# Minibinder design against an IS200-like transposase domain

The target is a bacterial transposase IS200-like domain-containing protein.

Target sequence: MVTAACYEHNPIIGHSAARMAEFETELVEACHEFGVHVYAWCVLLNHYHILIQTDDIQGFRIRLGKLHGSTSFRWNGEEDKRGRKVWYQSFERPMRSEAHFWASVNYIHNNPVRHGYCRKWQDWSFSSASTFIDQFGREETLKIWNEYPTLDYGKGWDD

Starting binder: MEKTIELTIDGRRFRLEVFEKNGRDYAALFDLDADGGNPFMFPDFPEDDEELKAEAADIYREHR

Here is the predicted structure of the unmutated complex.
Amino acid sequence: MVTAACYEHNPIIGHSAARMAEFETELVEACHEFGVHVYAWCVLLNHYHILIQTDDIQGFRIRLGKLHGSTSFRWNGEEDKRGRKVWYQSFERPMRSEAHFWASVNYIHNNPVRHGYCRKWQDWSFSSASTFIDQFGREETLKIWNEYPTLDYGKGWDD
Amino acid sequence: MEKTIELTIDGRRFRLEVFEKNGRDYAALFDLDADGGNPFMFPDFPEDDEELKAEAADIYREHR
């Protein structure tokens, strides 16, 4: 799982619904262009999470660096804030088990609820939640949600 | 349906953005006076603008 956050928790990604949608598209496209398989993603106001499979994590981090550079230039220009630091750092965590993997999927999808941005995780449009439900169906999605609870999983990770 | 509505709730300025994604309509309520600008997002909202603004106000008061 890869997490990247905005500098000083500033909600720069979340400047508007349009920017969040644009960034979500660019993030998913960057993954596909690099050739990683993406299991889940979530774009929030000041950070994002993605769960991927890759043989080349360092090359993928370089690709994310290009995305971070281009968004910094564009967003700072749009807001007339040239020289603002947009991105702070990224962090990766390997999956240690199948249970850890599915709990991470559920954590990623539920992250907007944990932040208080929506009532139900299905209500957040800037994530893989709808794609996941369409792929697995409501019954299997609910089964995965119940079997791999997120309780305190990932508590403090987004701070 | 895509639209933007500006409103005031309890003396605070908000922007309500309505958009469609994957065949579902969403509303996002942005707090323009909050340092951090955190939206609350919800689907399944009324089409009437005055009813939508009332629902957004209820959500803000419940969530704050």

All structures and changes in binding described here were computed, and none was measured.

## F30S/F40V

Binder F30 lay against target S16, A17 and M20, and binder F40 against target Y117, C118 and R119. The complex with F30S/F40V was predicted to be looser than with the incumbent, here the starting design. The mutant could not be placed reliably. Losing aromatic surface probably hurt, though neither change was isolated.

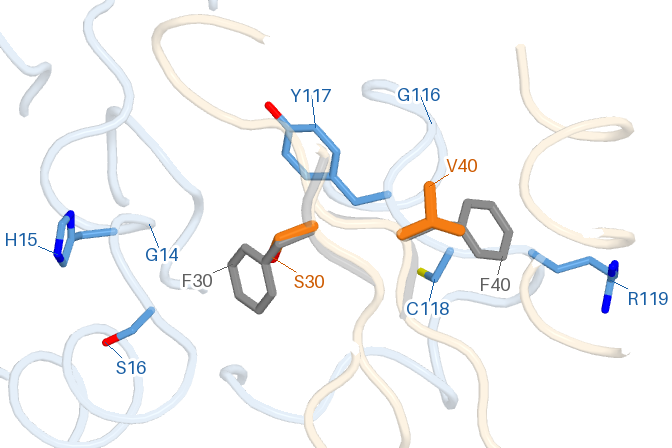
F30S/F40V laid onto the earlier design's pose, with old side chains gray, new ones orange and target residues, including S16 and Y117, blue. The close-ups each come from a single predicted structure, whose polar contacts are dashed; a bond that most other predictions lack is treated as absent in the text.

## F30D/F40Y

The same phenylalanines became aspartate and tyrosine. This left a weaker predicted binder, with an uncertain pose. A charge may be poorly suited to the nonpolar surface of target A17 and M20, but the tyrosine could also have contributed.

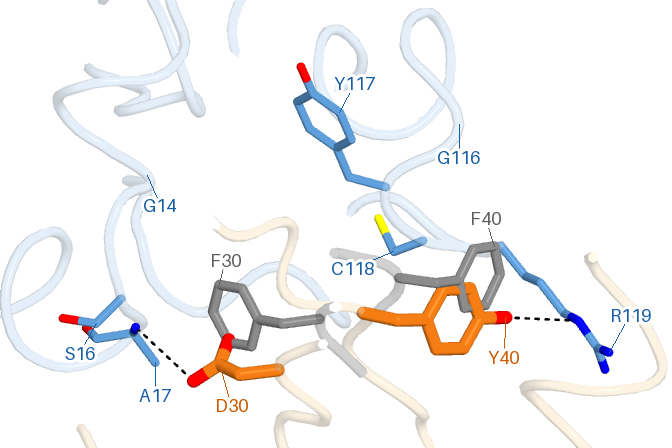
F30D/F40Y near target S16, A17, Y117 and R119.

## F30P

Proline alone replaced the binder's ring over target S16, A17 and M20. Modelled affinity was lower than the incumbent's, and no dependable pose emerged. Proline offers less surface and lacks the backbone NH used in strand pairing, so it may have disturbed both interface and fold.

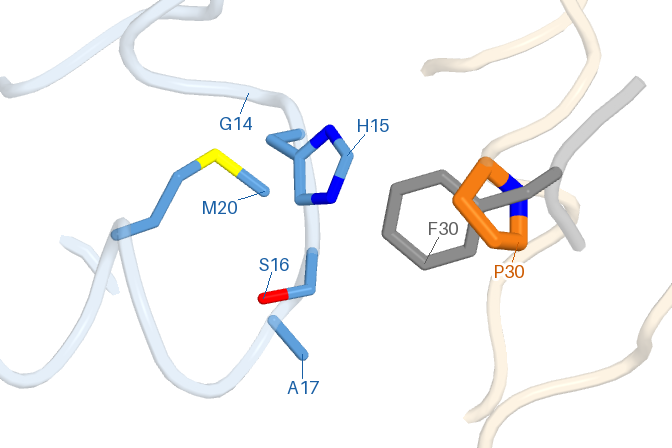
F30P laid onto the earlier design's pose, near target S16, A17 and M20.

## K21I/R24E

Binder K21 formed a salt bridge with target E24 and hydrogen-bonded to the target's S125 backbone. Binder R24 paired with target D123 and bonded to the Q122 backbone. In the calculation, K21I/R24E hurt binding. Its position on the target was unresolved, plausibly because removing one positive charge and reversing another suited these acidic partners badly.

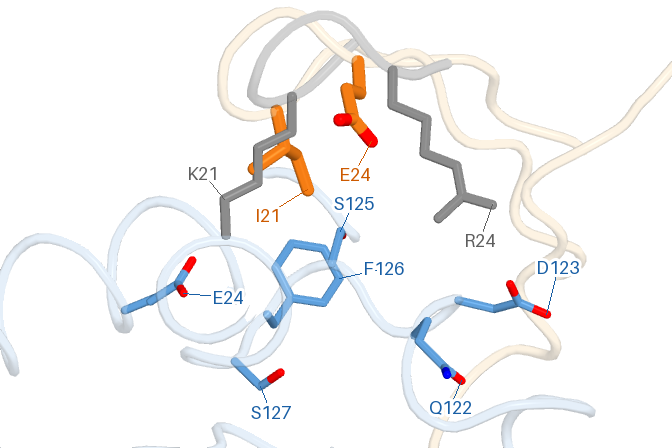
K21I/R24E laid onto the earlier design's pose, near target E24, D123 and S125.

## Y26I/E62A

Binder Y26 rested on target S125, while binder E62, in the helix, formed a salt bridge with target R119. Y26I/E62A appeared to impair predicted binding. No trustworthy complex was obtained. Alanine cannot keep the salt bridge, but the cost could have come from either change.

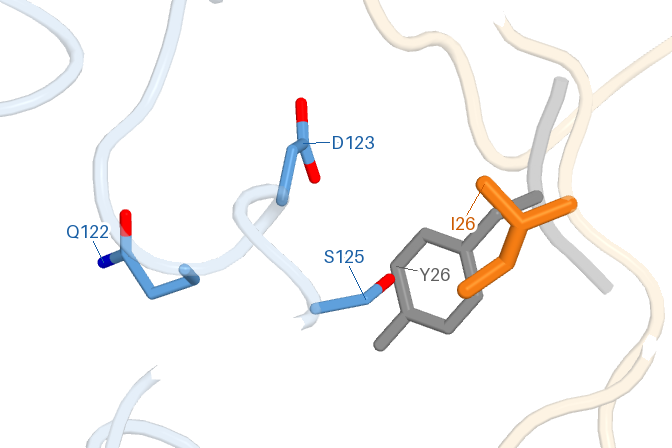
Y26I near target Q122, D123 and S125.

## P39A/M41Q

In the binder's fourth strand, P39 touched target L45. Binder M41 paired backbones with target Y117 and lay against W124, S125 and F126. With P39A/M41Q in the sequence, expected affinity was far higher, and this mutant became the incumbent.

A39 still met target L45. Q41 kept the backbone pairing and the W124 contact, and added hydrogen bonds to target S125, including its backbone. Binder K21 reached target F126, while binder R24 lost its salt bridge. The glutamine amide probably satisfied polar groups that methionine could only cover, although removing proline may also have eased the strand.

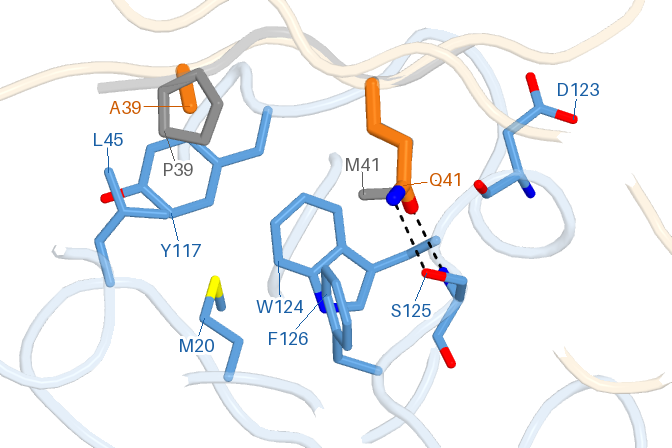
P39A/M41Q near target L45, Y117, W124 and S125.

## F40W

Tryptophan replaced binder F40, which lay along target Y117, C118 and R119. The resulting complex was likely looser than the incumbent's, by prediction. W40 only grazed target G116 and Y117, suggesting that the larger ring could not settle where phenylalanine had.

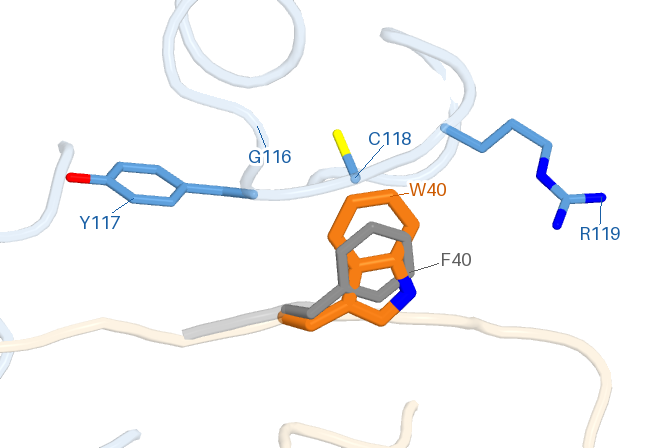
F40W near target G116, Y117, C118 and R119.

## P43S

Binder P43, in a loop, touched target D123. P43S gave a weaker binder in the model. Serine hydrogen-bonded to D123, binder R24 reached target S130 and D134, and binder F19 met target S125, while binder K21 left target F126. These contacts do not explain the decline; proline's rigidity may have mattered.

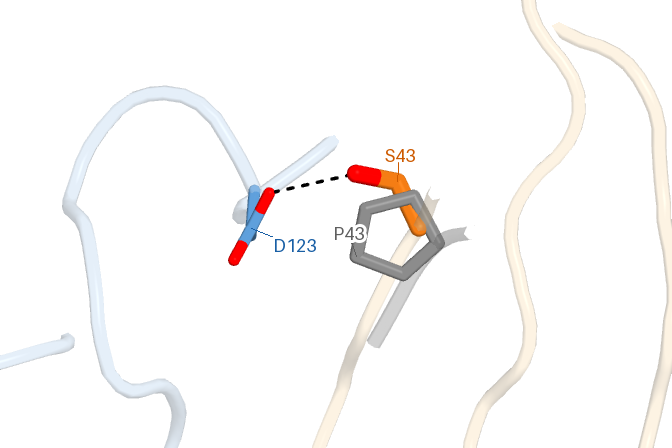
P43S beside target D123.

## F40W/Q41R

Binder F40 covered target Y117 through R119, and binder Q41 bonded to target Y117 and S125. Computed affinity for F40W/Q41R was far below the incumbent's, and the pose was unreliable. Tryptophan alone had been less damaging, so arginine probably added to the cost.

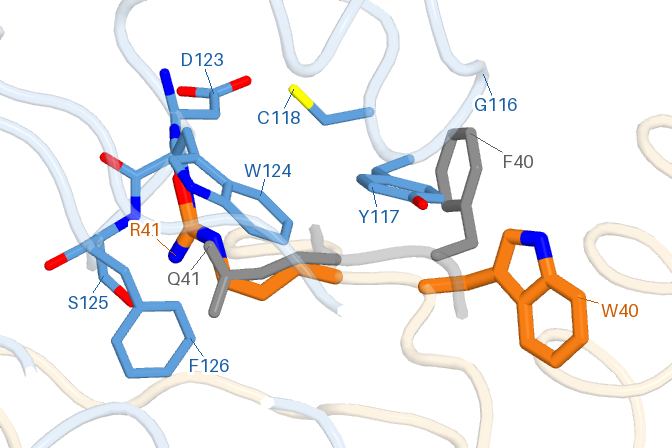
F40W/Q41R near target Y117, C118, W124 and S125.

## F40Y

This change added a hydroxyl to the binder's ring beside target Y117, C118 and R119. On evaluation, it hurt predicted binding. Y40 still touched target Y117 and C118 and bonded to the R119 backbone, and binder R24 regained its salt bridge with target D123. The contacts give no clear reason for the loss.

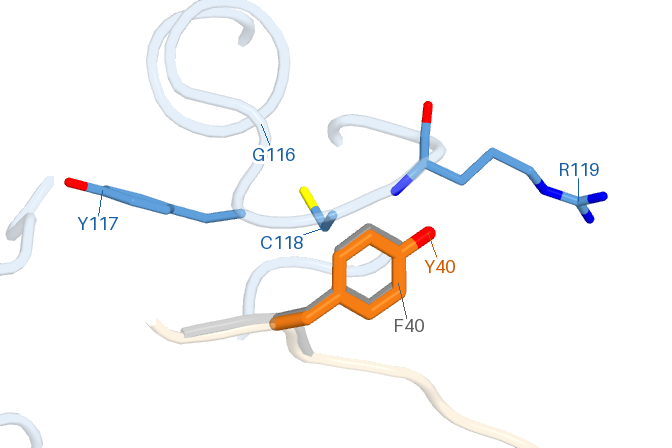
F40Y near target Y117, C118 and R119.

## E17L/F40Q

Binder E17 touched target S16 and hydrogen-bonded to the A17 backbone, while binder F40 lay on target Y117 through R119. E17L/F40Q appeared to impair modelled binding severely, with no settled placement. Leucine cannot make a side-chain hydrogen bond and glutamine lacks the ring, so either could have been responsible.

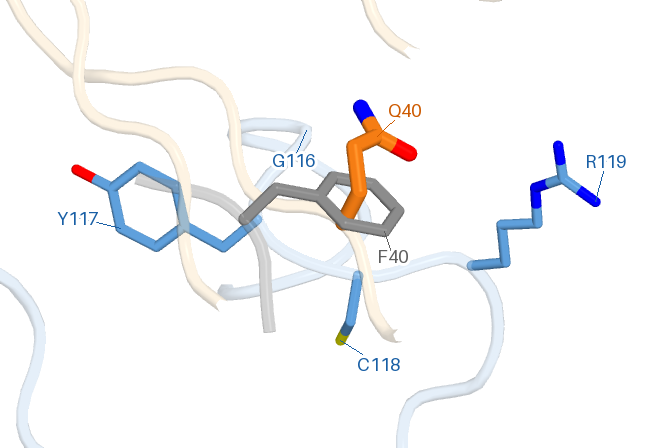
F40Q near target Y117, C118 and R119.

## A28L/H63M

Binder A28, in the third strand, had no consistent target contact, and binder H63, in the helix, only brushed target R119. Once A28L/H63M was introduced, predicted affinity rose, and the mutant became the incumbent.

L28 reached target A17 and F126, M63 lightly touched target G116, and binder K21 gained contact with target A21. Leucine filling unused hydrophobic space was the likelier explanation, though the changes were never separated.

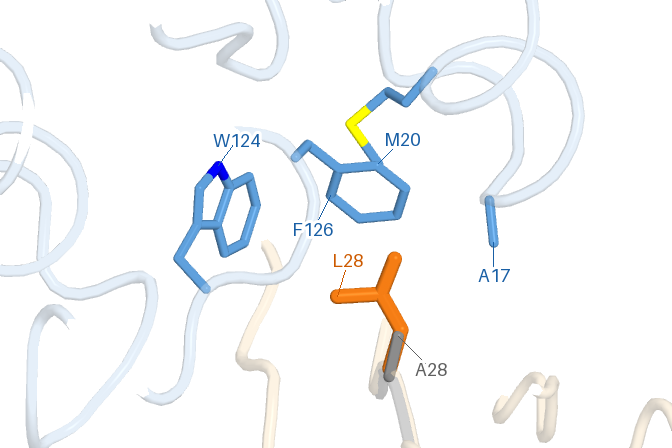
A28L near target A17, M20, W124 and F126.

## Q41V

Binder Q41 paired backbones with target Y117, touched W124 and hydrogen-bonded to S125. The valine complex was predicted to be looser than the incumbent's. V41 kept the pairing and lay against target C118, D123 and W124, but the S125 bonds disappeared. This single change supported the idea that the glutamine's polar tip mattered.

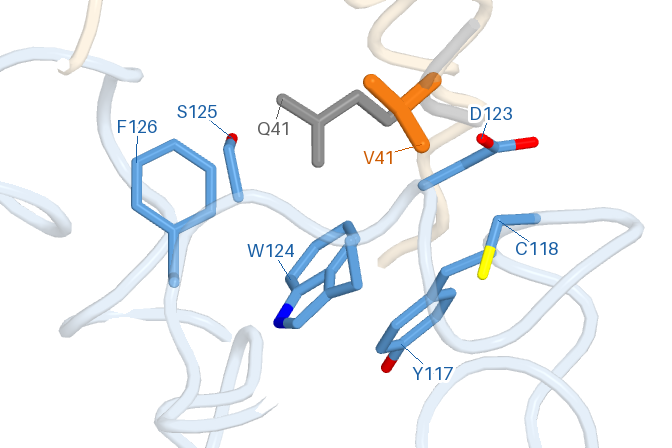
Q41V near target Y117, D123, W124 and S125.

## Y26L

Binder Y26 rested on target S125. Y26L made a stronger predicted binder and was carried forward as the incumbent.

L26 touched both S125 and F126 of the target. Binder L28 shifted from target A17 to W124, binder F19 moved from target F126 to A18 and A21, and binder P43 left target D123. The smaller side chain may have let its neighbors fit more closely. The earlier isoleucine differed in branching and came with E62A, so it was not a direct comparison.

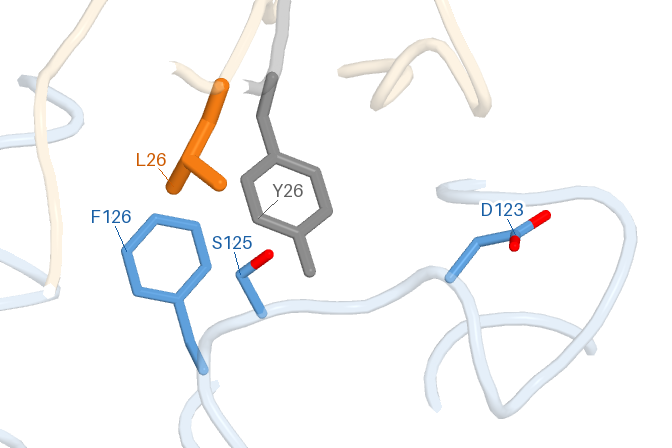
Y26L near target D123, S125 and F126.

## A39L/Q41N

Binder A39 touched target L45. Binder Q41 now bonded to the target's D123 backbone as well as Y117 and S125. Modelled affinity for A39L/Q41N was lower than the incumbent's.

L39 extended to target M20, Y117 and W124, while binder L28 moved from W124 back to target A17. N41 kept the backbone pairing but lost the D123 and S125 bonds. Asparagine was probably too short, though leucine's share was unknown.

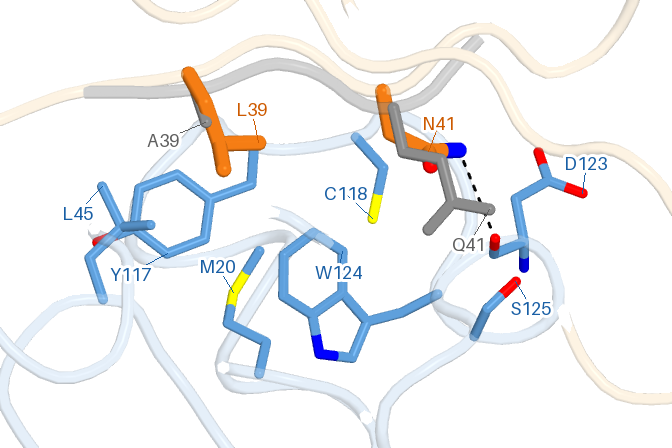
A39L/Q41N near target M20, L45, W124 and S125.

## A39L/F40Y

Binder A39 met target L45, and binder F40 spanned target Y117 through R119. Together, A39L/F40Y neither helped nor hurt computed binding appreciably, and the incumbent stayed.

L39 again reached target M20, Y117 and W124, with binder L28 giving up W124 for target A17. Y40 retained only target C118. Since F40Y alone had hurt an earlier design, leucine may have offset a cost.

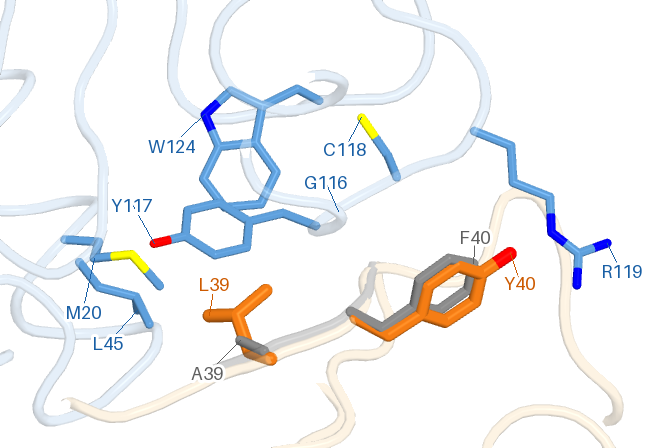
A39L/F40Y near target M20, L45, C118 and W124.

## A39W

Tryptophan replaced the binder's small alanine beside target L45. It appeared to impair predicted binding greatly. W39 touched target S16 and L45 and bonded to the G14 backbone, but binder L28 lost target W124 and F126, and binder F30 lost target M20. The ring was probably too bulky and disrupted the neighboring hydrophobic contacts.

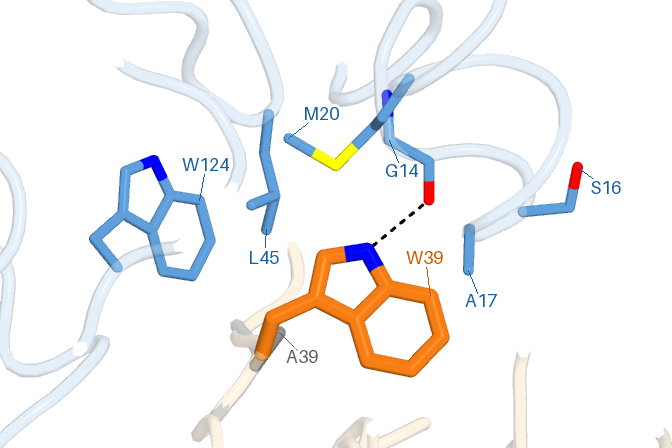
A39W near target G14, S16, M20 and L45.

## F19I/Q41R

Binder F19, in the second strand, covered target A17, A18 and A21, while binder Q41 bonded to target Y117, D123 and S125. With F19I/Q41R in place, expected affinity fell.

I19 reached only target A17. R41 kept most of glutamine's interactions but lost the bond to the target's S125 backbone. Binder F30 also left target M20, and binder F40 left target Y117. Either the smaller residue at 19 or the longer one at 41 could have worsened the fit.

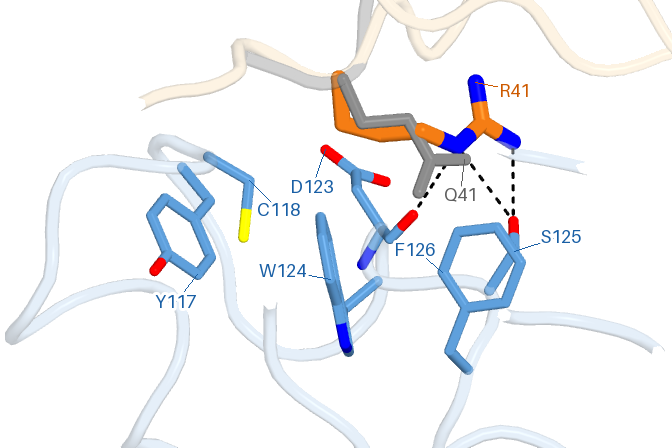
Q41R near target Y117, D123, W124 and S125.

## E17Q/A39V

Binder E17 touched target S16 and bonded to the A17 backbone, and binder A39 met target L45. The predicted complex with E17Q/A39V was about as tight as the incumbent's, and the changes were not kept.

Q17 preserved the hydrogen bond, suggesting that the charge was dispensable. V39 added target Y117 and W124, but binder L28 lost W124 and binder R15 lost its bond to the target's H15 backbone. Gains and losses may have cancelled.

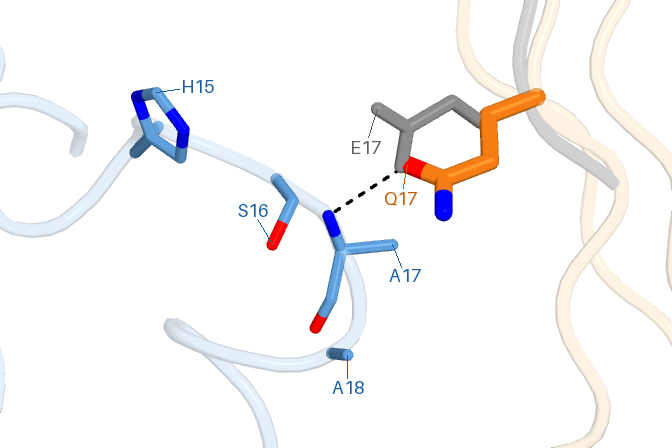
E17Q near target H15, S16, A17 and A18.

## The final design

The best design carried Y26L/A28L/P39A/M41Q/H63M. It had a confidently modelled interface and far better predicted binding than the start.

Final binder: MEKTIELTIDGRRFRLEVFEKNGRDLALLFDLDADGGNAFQFPDFPEDDEELKAEAADIYREMR

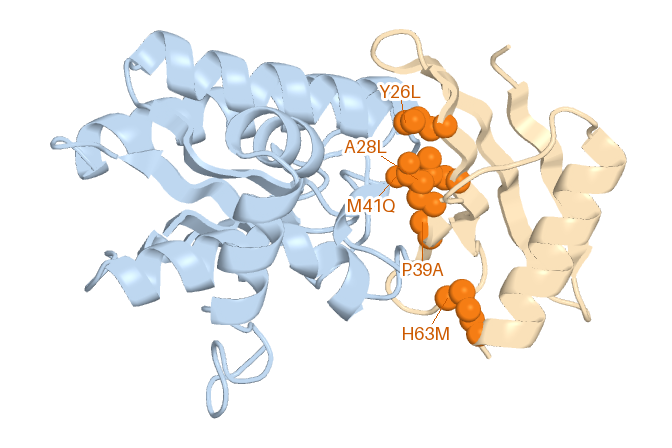
The final complex, with the target pale blue, the binder pale orange and side chains that differ from the start as orange spheres.

## What the target wants

The predictions favored a binder strand pairing with the target's Y117 backbone, with glutamine at binder position 41 reaching target D123 and S125. Valine there did worse, as did mutants containing asparagine or arginine.

They also favored hydrophobic cover from the binder: leucines at 26 and 28 over target W124 through F126, and phenylalanines at 19, 30 and 40 over target A17/A18/A21, S16/M20 and Y117 through R119, respectively. Alanine sufficed at binder 39, where valine and leucine were tolerated in some combinations.

The binder's polar contacts appeared worth keeping, although none was tested alone: R15 and a hydrogen-bonding residue at 17 for the target's H15 and A17 backbone, K21 for target E24, and E62 for target R119.

The clearest binder changes to avoid were proline at 30, tryptophan at 39 or 40, and, on their own, tyrosine at 40 and serine at 43. A new hydrogen bond did not guarantee better predicted binding, particularly when neighboring side chains lost their contacts.